# Nanobody edits against the BRCT domain of a DNA ligase

The target is the BRCT domain of DNA ligase from Vesicomyosocius okutanii subsp. Calyptogena okutanii.

Target sequence: DKRIVFTGKMNCPRNEMKKHAKLVGIKVSTTISTKIDYLVIGSRVGQKKIQNAEKLGVVVMTEADYLSKITM

Starting nanobody, numbered sequentially along the chain: EVQLVESGGRLVRTGGSLRLSCAASGRTDNIVLSGWFRQAPGKEREVVAAILPGVDSTWHADFVKGRFTISRDNAKNTVYLQMNSLKPEDTAVYYCAAVRPKGNDTEPLRYWGQGTQVTVSS

Predicted structure:
């Protein structure tokens, strides 16, 4: 199963993004680690957090990417 | 199975308005109309607006915020996209999408309509 973390300011309430993820079979975590497949970023996400996620092998994507590509 | 049919796309002038509709028919049990996407020539399909399953919250892409509004009529199994202040860059084929959520023994499935063409002239 895919595991994701949502971070930053979303274009809808973050809890509602999490509910959507669960309905489409995606596991949501609160902590970025090597176990995480995707980091879905909204606005106001620092570059250091993004770089750190990438060092751990986590793929970074936007909310739009998540909605269009991952939930398909 | 479920079928999604978009309608309402046409040629309009810059600044104009359109309302797109997407009706679900066939096996509509446990189907959630989830959003609108668009695809312009030579570009990838992109999400425009969504209604998140299980809640009534809506999501709109930044490039349409304040101009487009997604809504849903559950009694009619229909989702709408009200498009105001249209610009030439909104020219695209617009698709609606639906999802059949994950069950205990089933994987989630997404369904697409055939699309409706929106063309915005200068």
């Amino acid at each position: 199963d895919k595991r994701i973390v949502f971070t930053g300011k979303m274009n809808c309430p973050r809890n509602e993004m999490k509910k959507h993820a669960k309905l489409v079979g995606i596991k949501v975590s609160t902590t970025i680690s090597t176990k995480i497949d995707y980091l879905v970023i909204g606005s106001r996400v620092g570059q250091k957090k993004i770089q750190n996620a990438e060092k751990l092998g986590v793929v970074v994507m936007t909310e739009a990417d998540y909605l269009s590509k991952i939930t398909m | 199975e479920v079928q999604l049919v978009e309608s309402g796309g046409r040629l309009v002038r810059t600044g104009g308005s359109l309302r797109l509709s997407c009706a679900a028919s066939g096996r509509t049990d446990n189907i959630v109309l989830s959003g609108w996407f668009r695809q312009a020539p030579g570009k990838e399909r992109e999400v425009v607006a969504a209604i998140l399953p299980g809640v009534d919250s809506t999501w709109h892409a930044d490039f349409v915020k304040g101009r487009f509004t997604i809504s849903r009529d559950n009694a009619k199994n229909t989702v709408y996209l009200q498009m105001n202040s249209l610009k030439p860059e909104d020219t695209a084929v617009y698709y609606c999408a639906a999802v059949r959520p994950k069950g205990n023994d089933t994987e989630p499935l997404r369904y697409w309509g055939q699309g409706t063409q929106v063309t915005v002239s200068s």

Each effect comes from comparing scores of predicted interfaces, so structures and outcomes alike are computed, not measured.

## Trial 1: W59H

The framework edit W59H scores far below the starting design, which serves as the reference until a variant surpasses it. Binder W59 lies against target N11, C12, E63, A64 and L67 and hydrogen bonds to E63. The variant has no reliable pose, but histidine is probably too small and polar to span this patch of loop and helix.

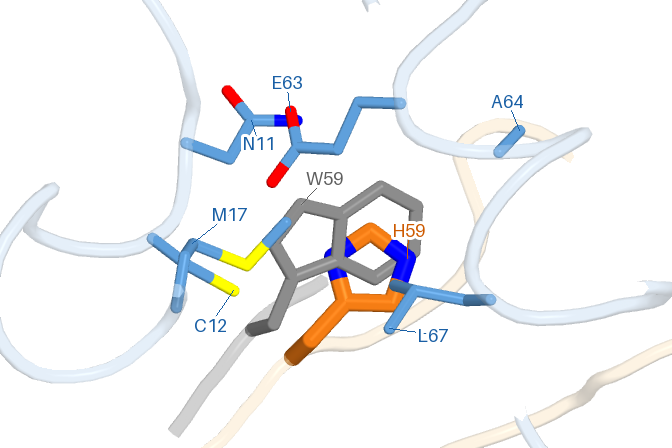
W59H with target N11, C12, E63, A64 and L67, showing the old side chain in gray, the new one in orange and the target residues in blue. In every panel, a dashed line is a polar contact in that particular model; the text counts only contacts that most of the models share.

## Trial 2: R110L

With R110L in CDR3, predicted binding is much weaker. In the reference, the arginine rests on target T71 and M72, at the end of the chain. The variant cannot be placed with confidence, so the cause is uncertain, though leucine lacks both the reach and the polar tip of arginine.

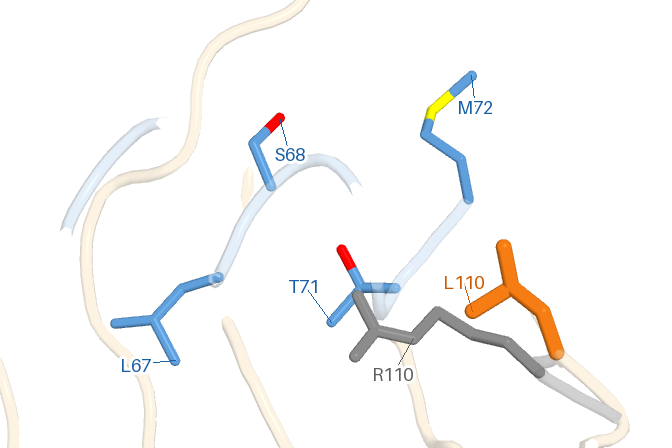
R110L beside target L67, S68, T71 and M72.

## Trial 3: S57H

The CDR2 edit S57H comes out behind in the prediction. The serine touches target E16 and hydrogen bonds to it, whereas histidine lies against target C12 and P13. Binder L52 also loses target M17, binder W59 loses target C12, and the backbone hydrogen bond between binder H60 and target N11 disappears. The bulky ring appears to unsettle its neighbours.

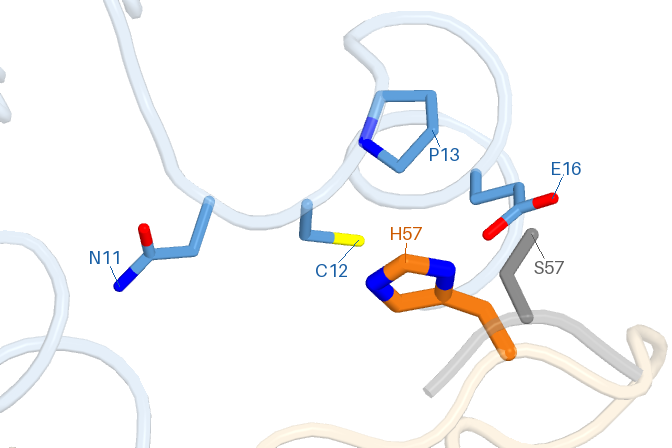
S57H near target N11, C12, P13 and E16.

## Trial 4: S57N

S57N is inferior to the reference by the score. Asparagine retains the hydrogen bond to target E16 and also touches target P13. Binder V32 gains contact with target L23 and binder R110 bonds to the backbone of target I70, while binder V55 leaves target K19. These mixed changes do not explain the decline.

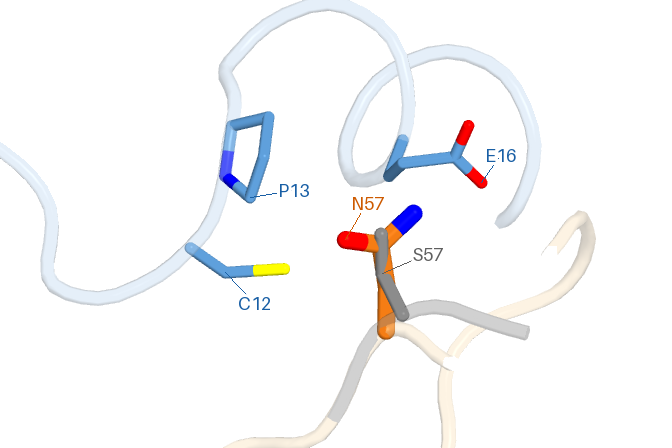
S57N with target C12, P13 and E16.

## Trial 5: S57E

The S57E variant is predicted to bind more weakly than the reference. Its pose is too uncertain to show what replaces the serine's hydrogen bond to target E16. Repulsion between two nearby carboxylates is one possibility, although the uncharged replacements also fall behind in this background, so size may matter too.

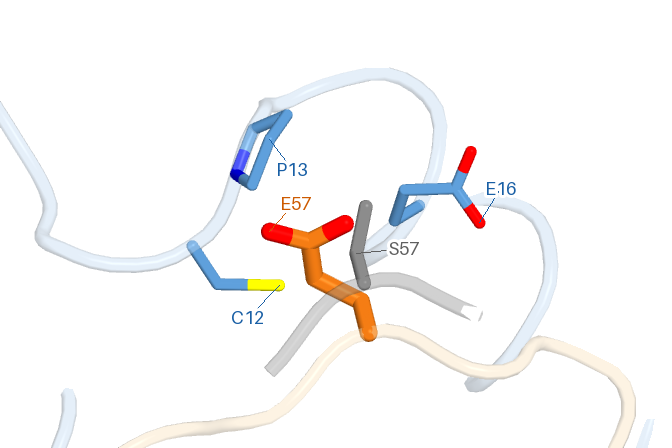
S57E alongside target C12, P13 and E16.

## Trial 6: L52I

L52I, in CDR2, scores below the reference. The leucine sits against target C12 and the helix residues E16, M17 and H20, while the isoleucine variant yields no dependable pose. Because the two side chains match in size and are both hydrophobic, the likely problem is shape: isoleucine branches closer to the backbone.

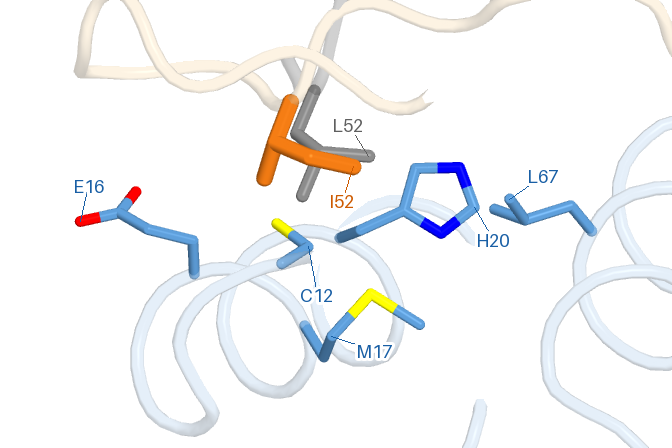
L52I among target C12, E16, M17, H20 and L67.

## Trial 7: W59T

W59T comes out far behind in the prediction. No trustworthy pose emerges for the variant. Threonine can donate a hydrogen bond, but it is presumably too short to reproduce the tryptophan's bond to target E63 or its broad coverage from target N11 across to L67.

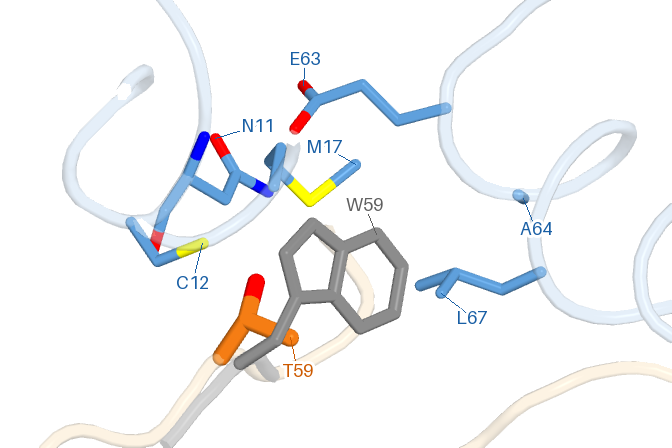
W59T laid onto the earlier design's pose, with target N11, C12, E63, A64 and L67.

## Trial 8: L52N

Predicted binding is much weaker with L52N. The variant's placement is unresolved, leaving no contacts to compare with those of leucine at target C12, E16, M17 and H20. Asparagine has roughly leucine's outline but ends in a polar amide, which suggests that this position needs hydrophobic character as well as shape.

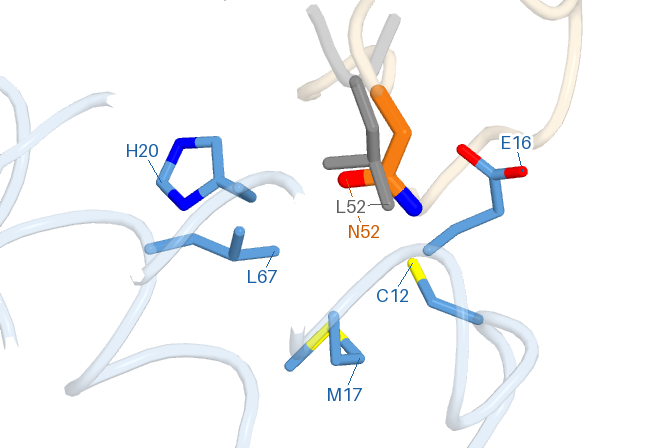
L52N with target C12, E16, M17, H20 and L67.

## Trial 9: S34T

The CDR1 edit S34T scores far above the starting design and gives the new reference. Neither serine nor threonine makes a consistent target contact here. Elsewhere, binder V32 gains a backbone hydrogen bond to target H20, and binder F37 and R45 meet target T71 and M72, respectively. Binder L52 loses target M17, and binder P101 loses target L23. The added methyl group may act indirectly, adjusting the nanobody's internal packing and the surface it presents.

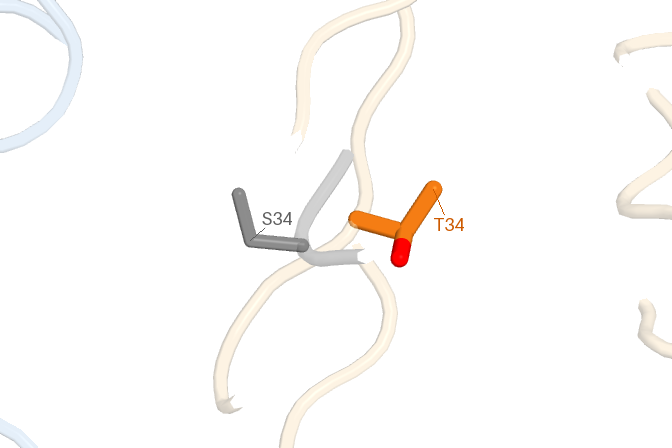
S34T, with no target residue close enough to be drawn.

## Trial 10: P53Y

Adding P53Y in CDR2 gives a design that is predicted to bind more tightly, and the edit is carried forward. Proline rests on target H20, whereas tyrosine only grazes target H20 and L23. Direct contacts do not account for the gain; removing proline's backbone constraint may let the loop settle differently.

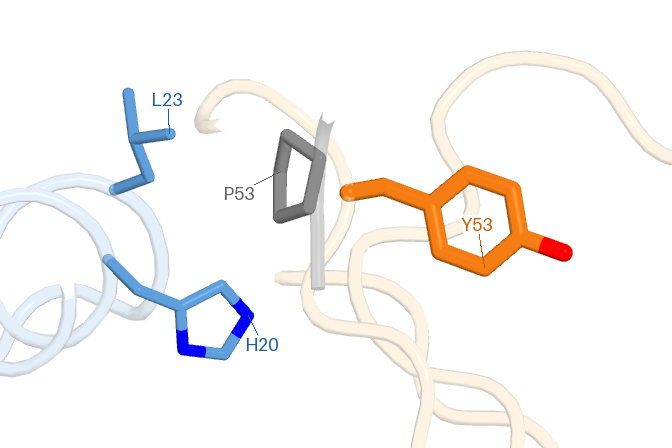
P53Y next to target H20 and L23.

## Trial 11: S57E and R110H

Together, S57E and R110H score about level with the reference and are not retained. Binder E57 touches target P13 and E16 but lacks the serine's hydrogen bond. In this reference, binder R110 bonds to the backbones of target I70 and M72; histidine keeps the I70 bond and the packing against target T71 and M72. Binder P101 and K102 gain contacts with target V24, while binder L33 loses target I70. The earlier cost of S57E is not apparent, but the second edit and the changed background cannot be separated as causes.

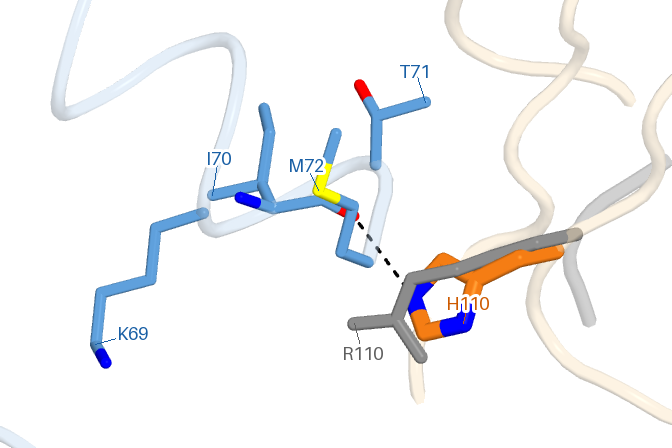
R110H with target K69, I70, T71 and M72.

## Trial 12: R110L

R110L, now made alongside the retained S34T and P53Y, comes out behind the reference in the prediction. Leucine still lies against target T71 and M72 but cannot form arginine's hydrogen bonds to the target backbone. Binder F37 and R45 also lose target M72, and binder L33 loses target I70. A hydrogen bond donor here seems to help hold the end of the target chain against the nanobody.

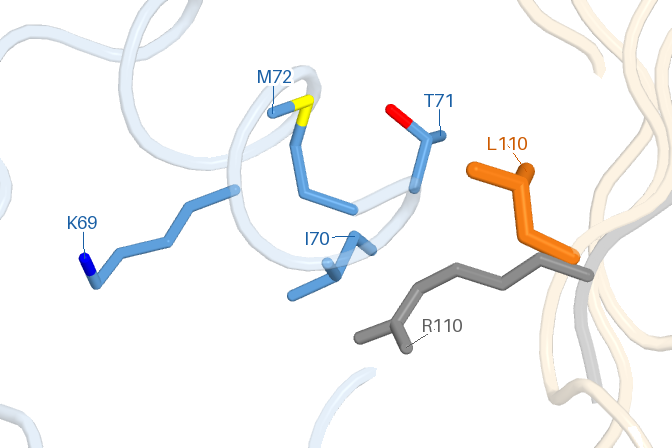
R110L near target K69, I70, T71 and M72.

## Trial 13: L52V

L52V is far inferior by the score. Valine, like leucine, touches target H20, but the surroundings shift. Binder V32 trades its backbone hydrogen bond to target H20 for packing against H20 and L23, and binder Y53 reaches target K19. Binder L33 and V55 lose target I70 and E16, respectively. The shorter side chain, branched near the backbone, may seat the loops less favorably on the target helix.

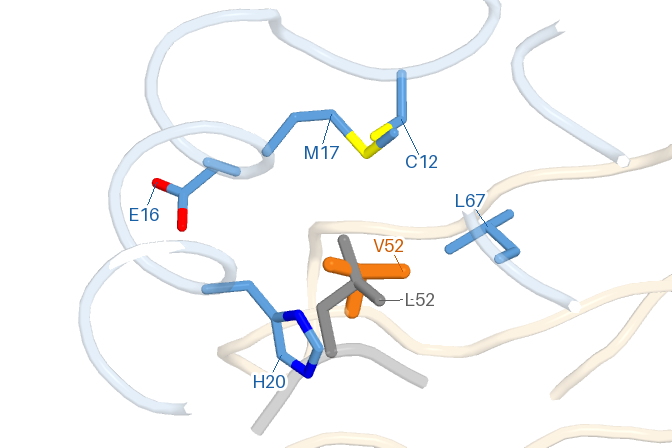
L52V beside target C12, E16, M17, H20 and L67.

## Trial 14: L52T

With L52T, the nanobody is predicted to bind much more weakly. The pose is unreliable, so the fate of the contact with target H20 is unknown. Threonine combines valine's short, branched shape with a polar group, and its result fits a preference for the length, shape and hydrophobicity of leucine.

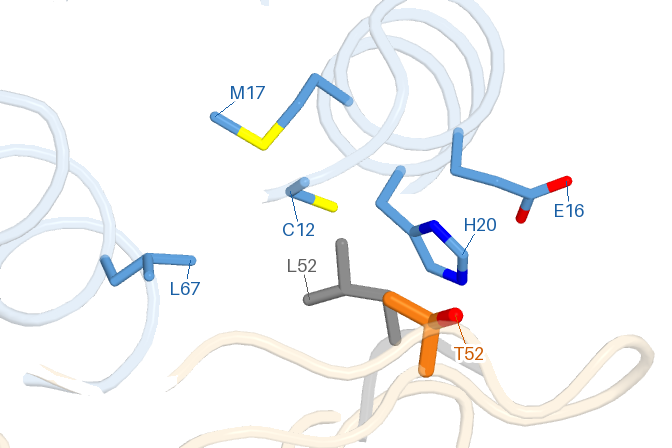
L52T among target C12, E16, M17, H20 and L67.

## Trial 15: R110K

R110K leaves predicted binding essentially unchanged, and the reference keeps arginine. Lysine preserves the packing against target T71 and the hydrogen bond to the backbone of target M72, but gives up the I70 bond and the M72 packing. Set beside leucine, it suggests that retaining some hydrogen bonding to this stretch of backbone is enough.

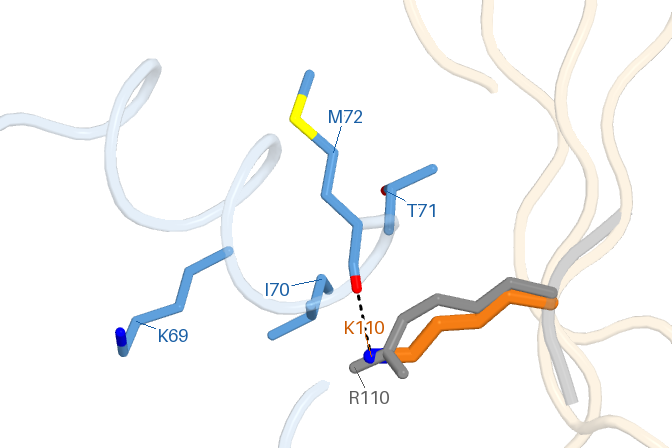
R110K alongside target K69, I70, T71 and M72.

## Trial 16: P101L and D105T

The CDR3 pair P101L and D105T comes out ahead in the prediction, and both edits enter the reference. Neither original residue contacts the target consistently. Binder L101 only brushes target L23, and binder T105 still has no regular partner, but the neighbouring T106 now lies against target V24 and G25. A rearranged loop is a plausible explanation, and neither edit can be credited alone.

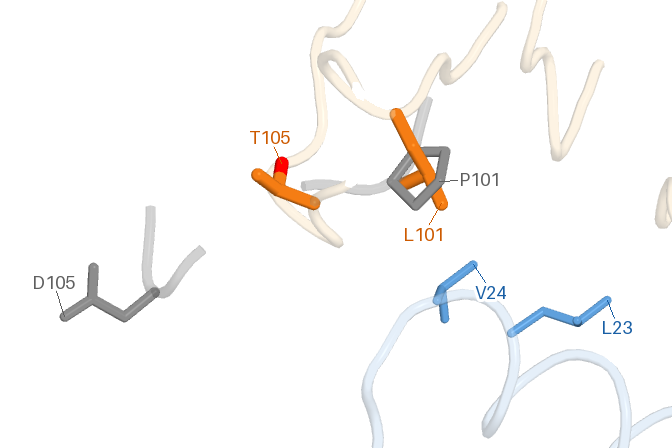
P101L and D105T with target L23 and V24.

## Trial 17: S57V and T58L

S57V and T58L, both in CDR2, score on a par with the reference and are not carried forward. Binder S57 by now only skims target P13 and E16, while valine makes fuller contact with target C12 and E16. Binder position 58 stays at the fringe of target N11 and C12 with either side chain. Binder R110 loses its bond to the backbone of target M72, which may offset the added packing.

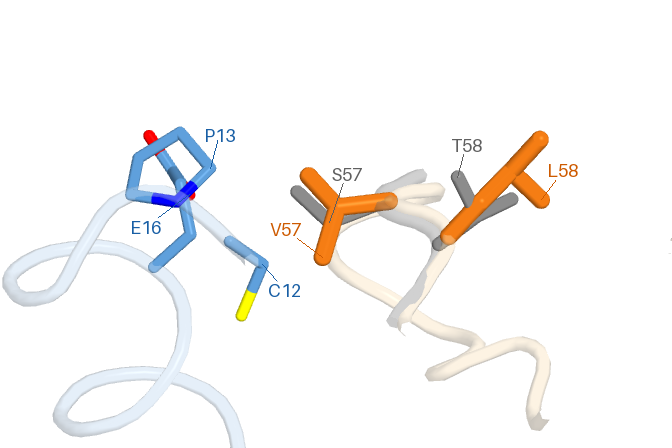
S57V and T58L near target C12, P13 and E16.

## Trial 18: L33I and W59L

Combining L33I in CDR1 with W59L in the framework makes predicted binding much weaker, and the reference stands. Binder I33 keeps the leucine's contacts with target H20 and I70. Binder L59 retains target C12, E63 and L67 and adds M17, but loses N11, A64 and the hydrogen bond to E63. Binder V47 and A50 gain target L67, while binder W112 loses target T71. The other edits at position 59 point to the missing tryptophan as the likelier cause, although this trial does not isolate it.

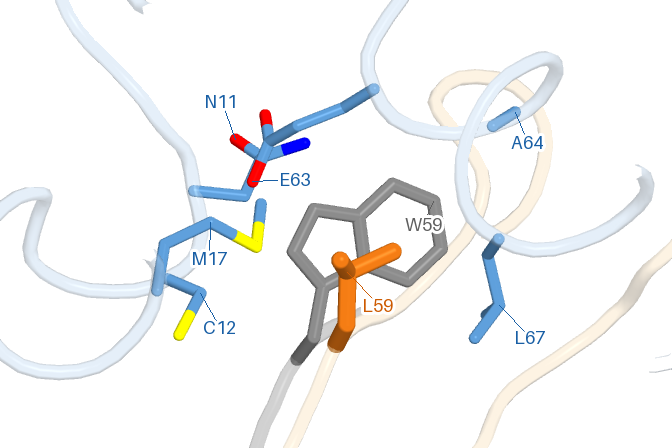
W59L with target N11, C12, M17, E63, A64 and L67.

## S34T, P53Y, P101L and D105T combined

The best design of the series is the reference from trial 16. It carries these four edits, scores far above the starting design and has a confidently predicted interface.

Final sequence: EVQLVESGGRLVRTGGSLRLSCAASGRTDNIVLTGWFRQAPGKEREVVAAILYGVDSTWHADFVKGRFTISRDNAKNTVYLQMNSLKPEDTAVYYCAAVRLKGNTTEPLRYWGQGTQVTVSS

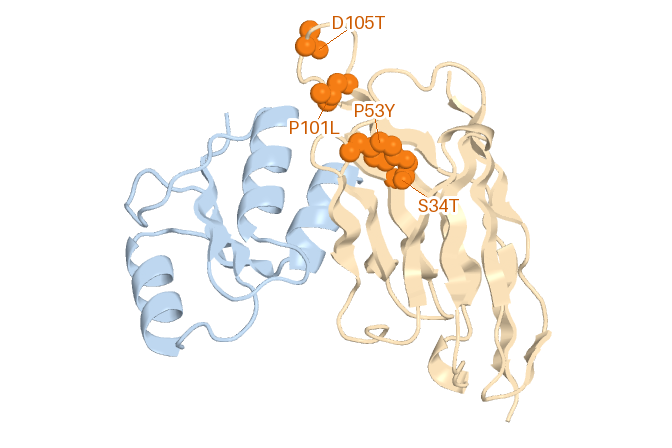
The whole final complex, with the target in pale blue, the binder in pale orange and the side chains that differ from the start as orange spheres.

Against this target, the predictions favor tryptophan at binder position 59, covering target N11, C12, A64 and L67 and hydrogen bonding to E63. They favor leucine at binder position 52, against target H20, and a hydrogen bond donor such as arginine or lysine at 110, reaching the target backbone around I70 to M72. Binder F37, R45 and W112 add packing at that end of the target, and binder H60 and D62 bond to target N11, though none of these is varied here.

Around these contacts, the predictions prefer threonine at binder position 34, tyrosine at 53 and the L101 and T105 pair, all of which touch the target little or not at all and probably act through the nanobody's conformation. Serine is a sound choice at 57, where larger residues fall behind alone and only draw level in paired edits. The changes to avoid, by the score, are smaller side chains at 59, polar or beta-branched ones at 52, and a purely hydrophobic one such as leucine at 110.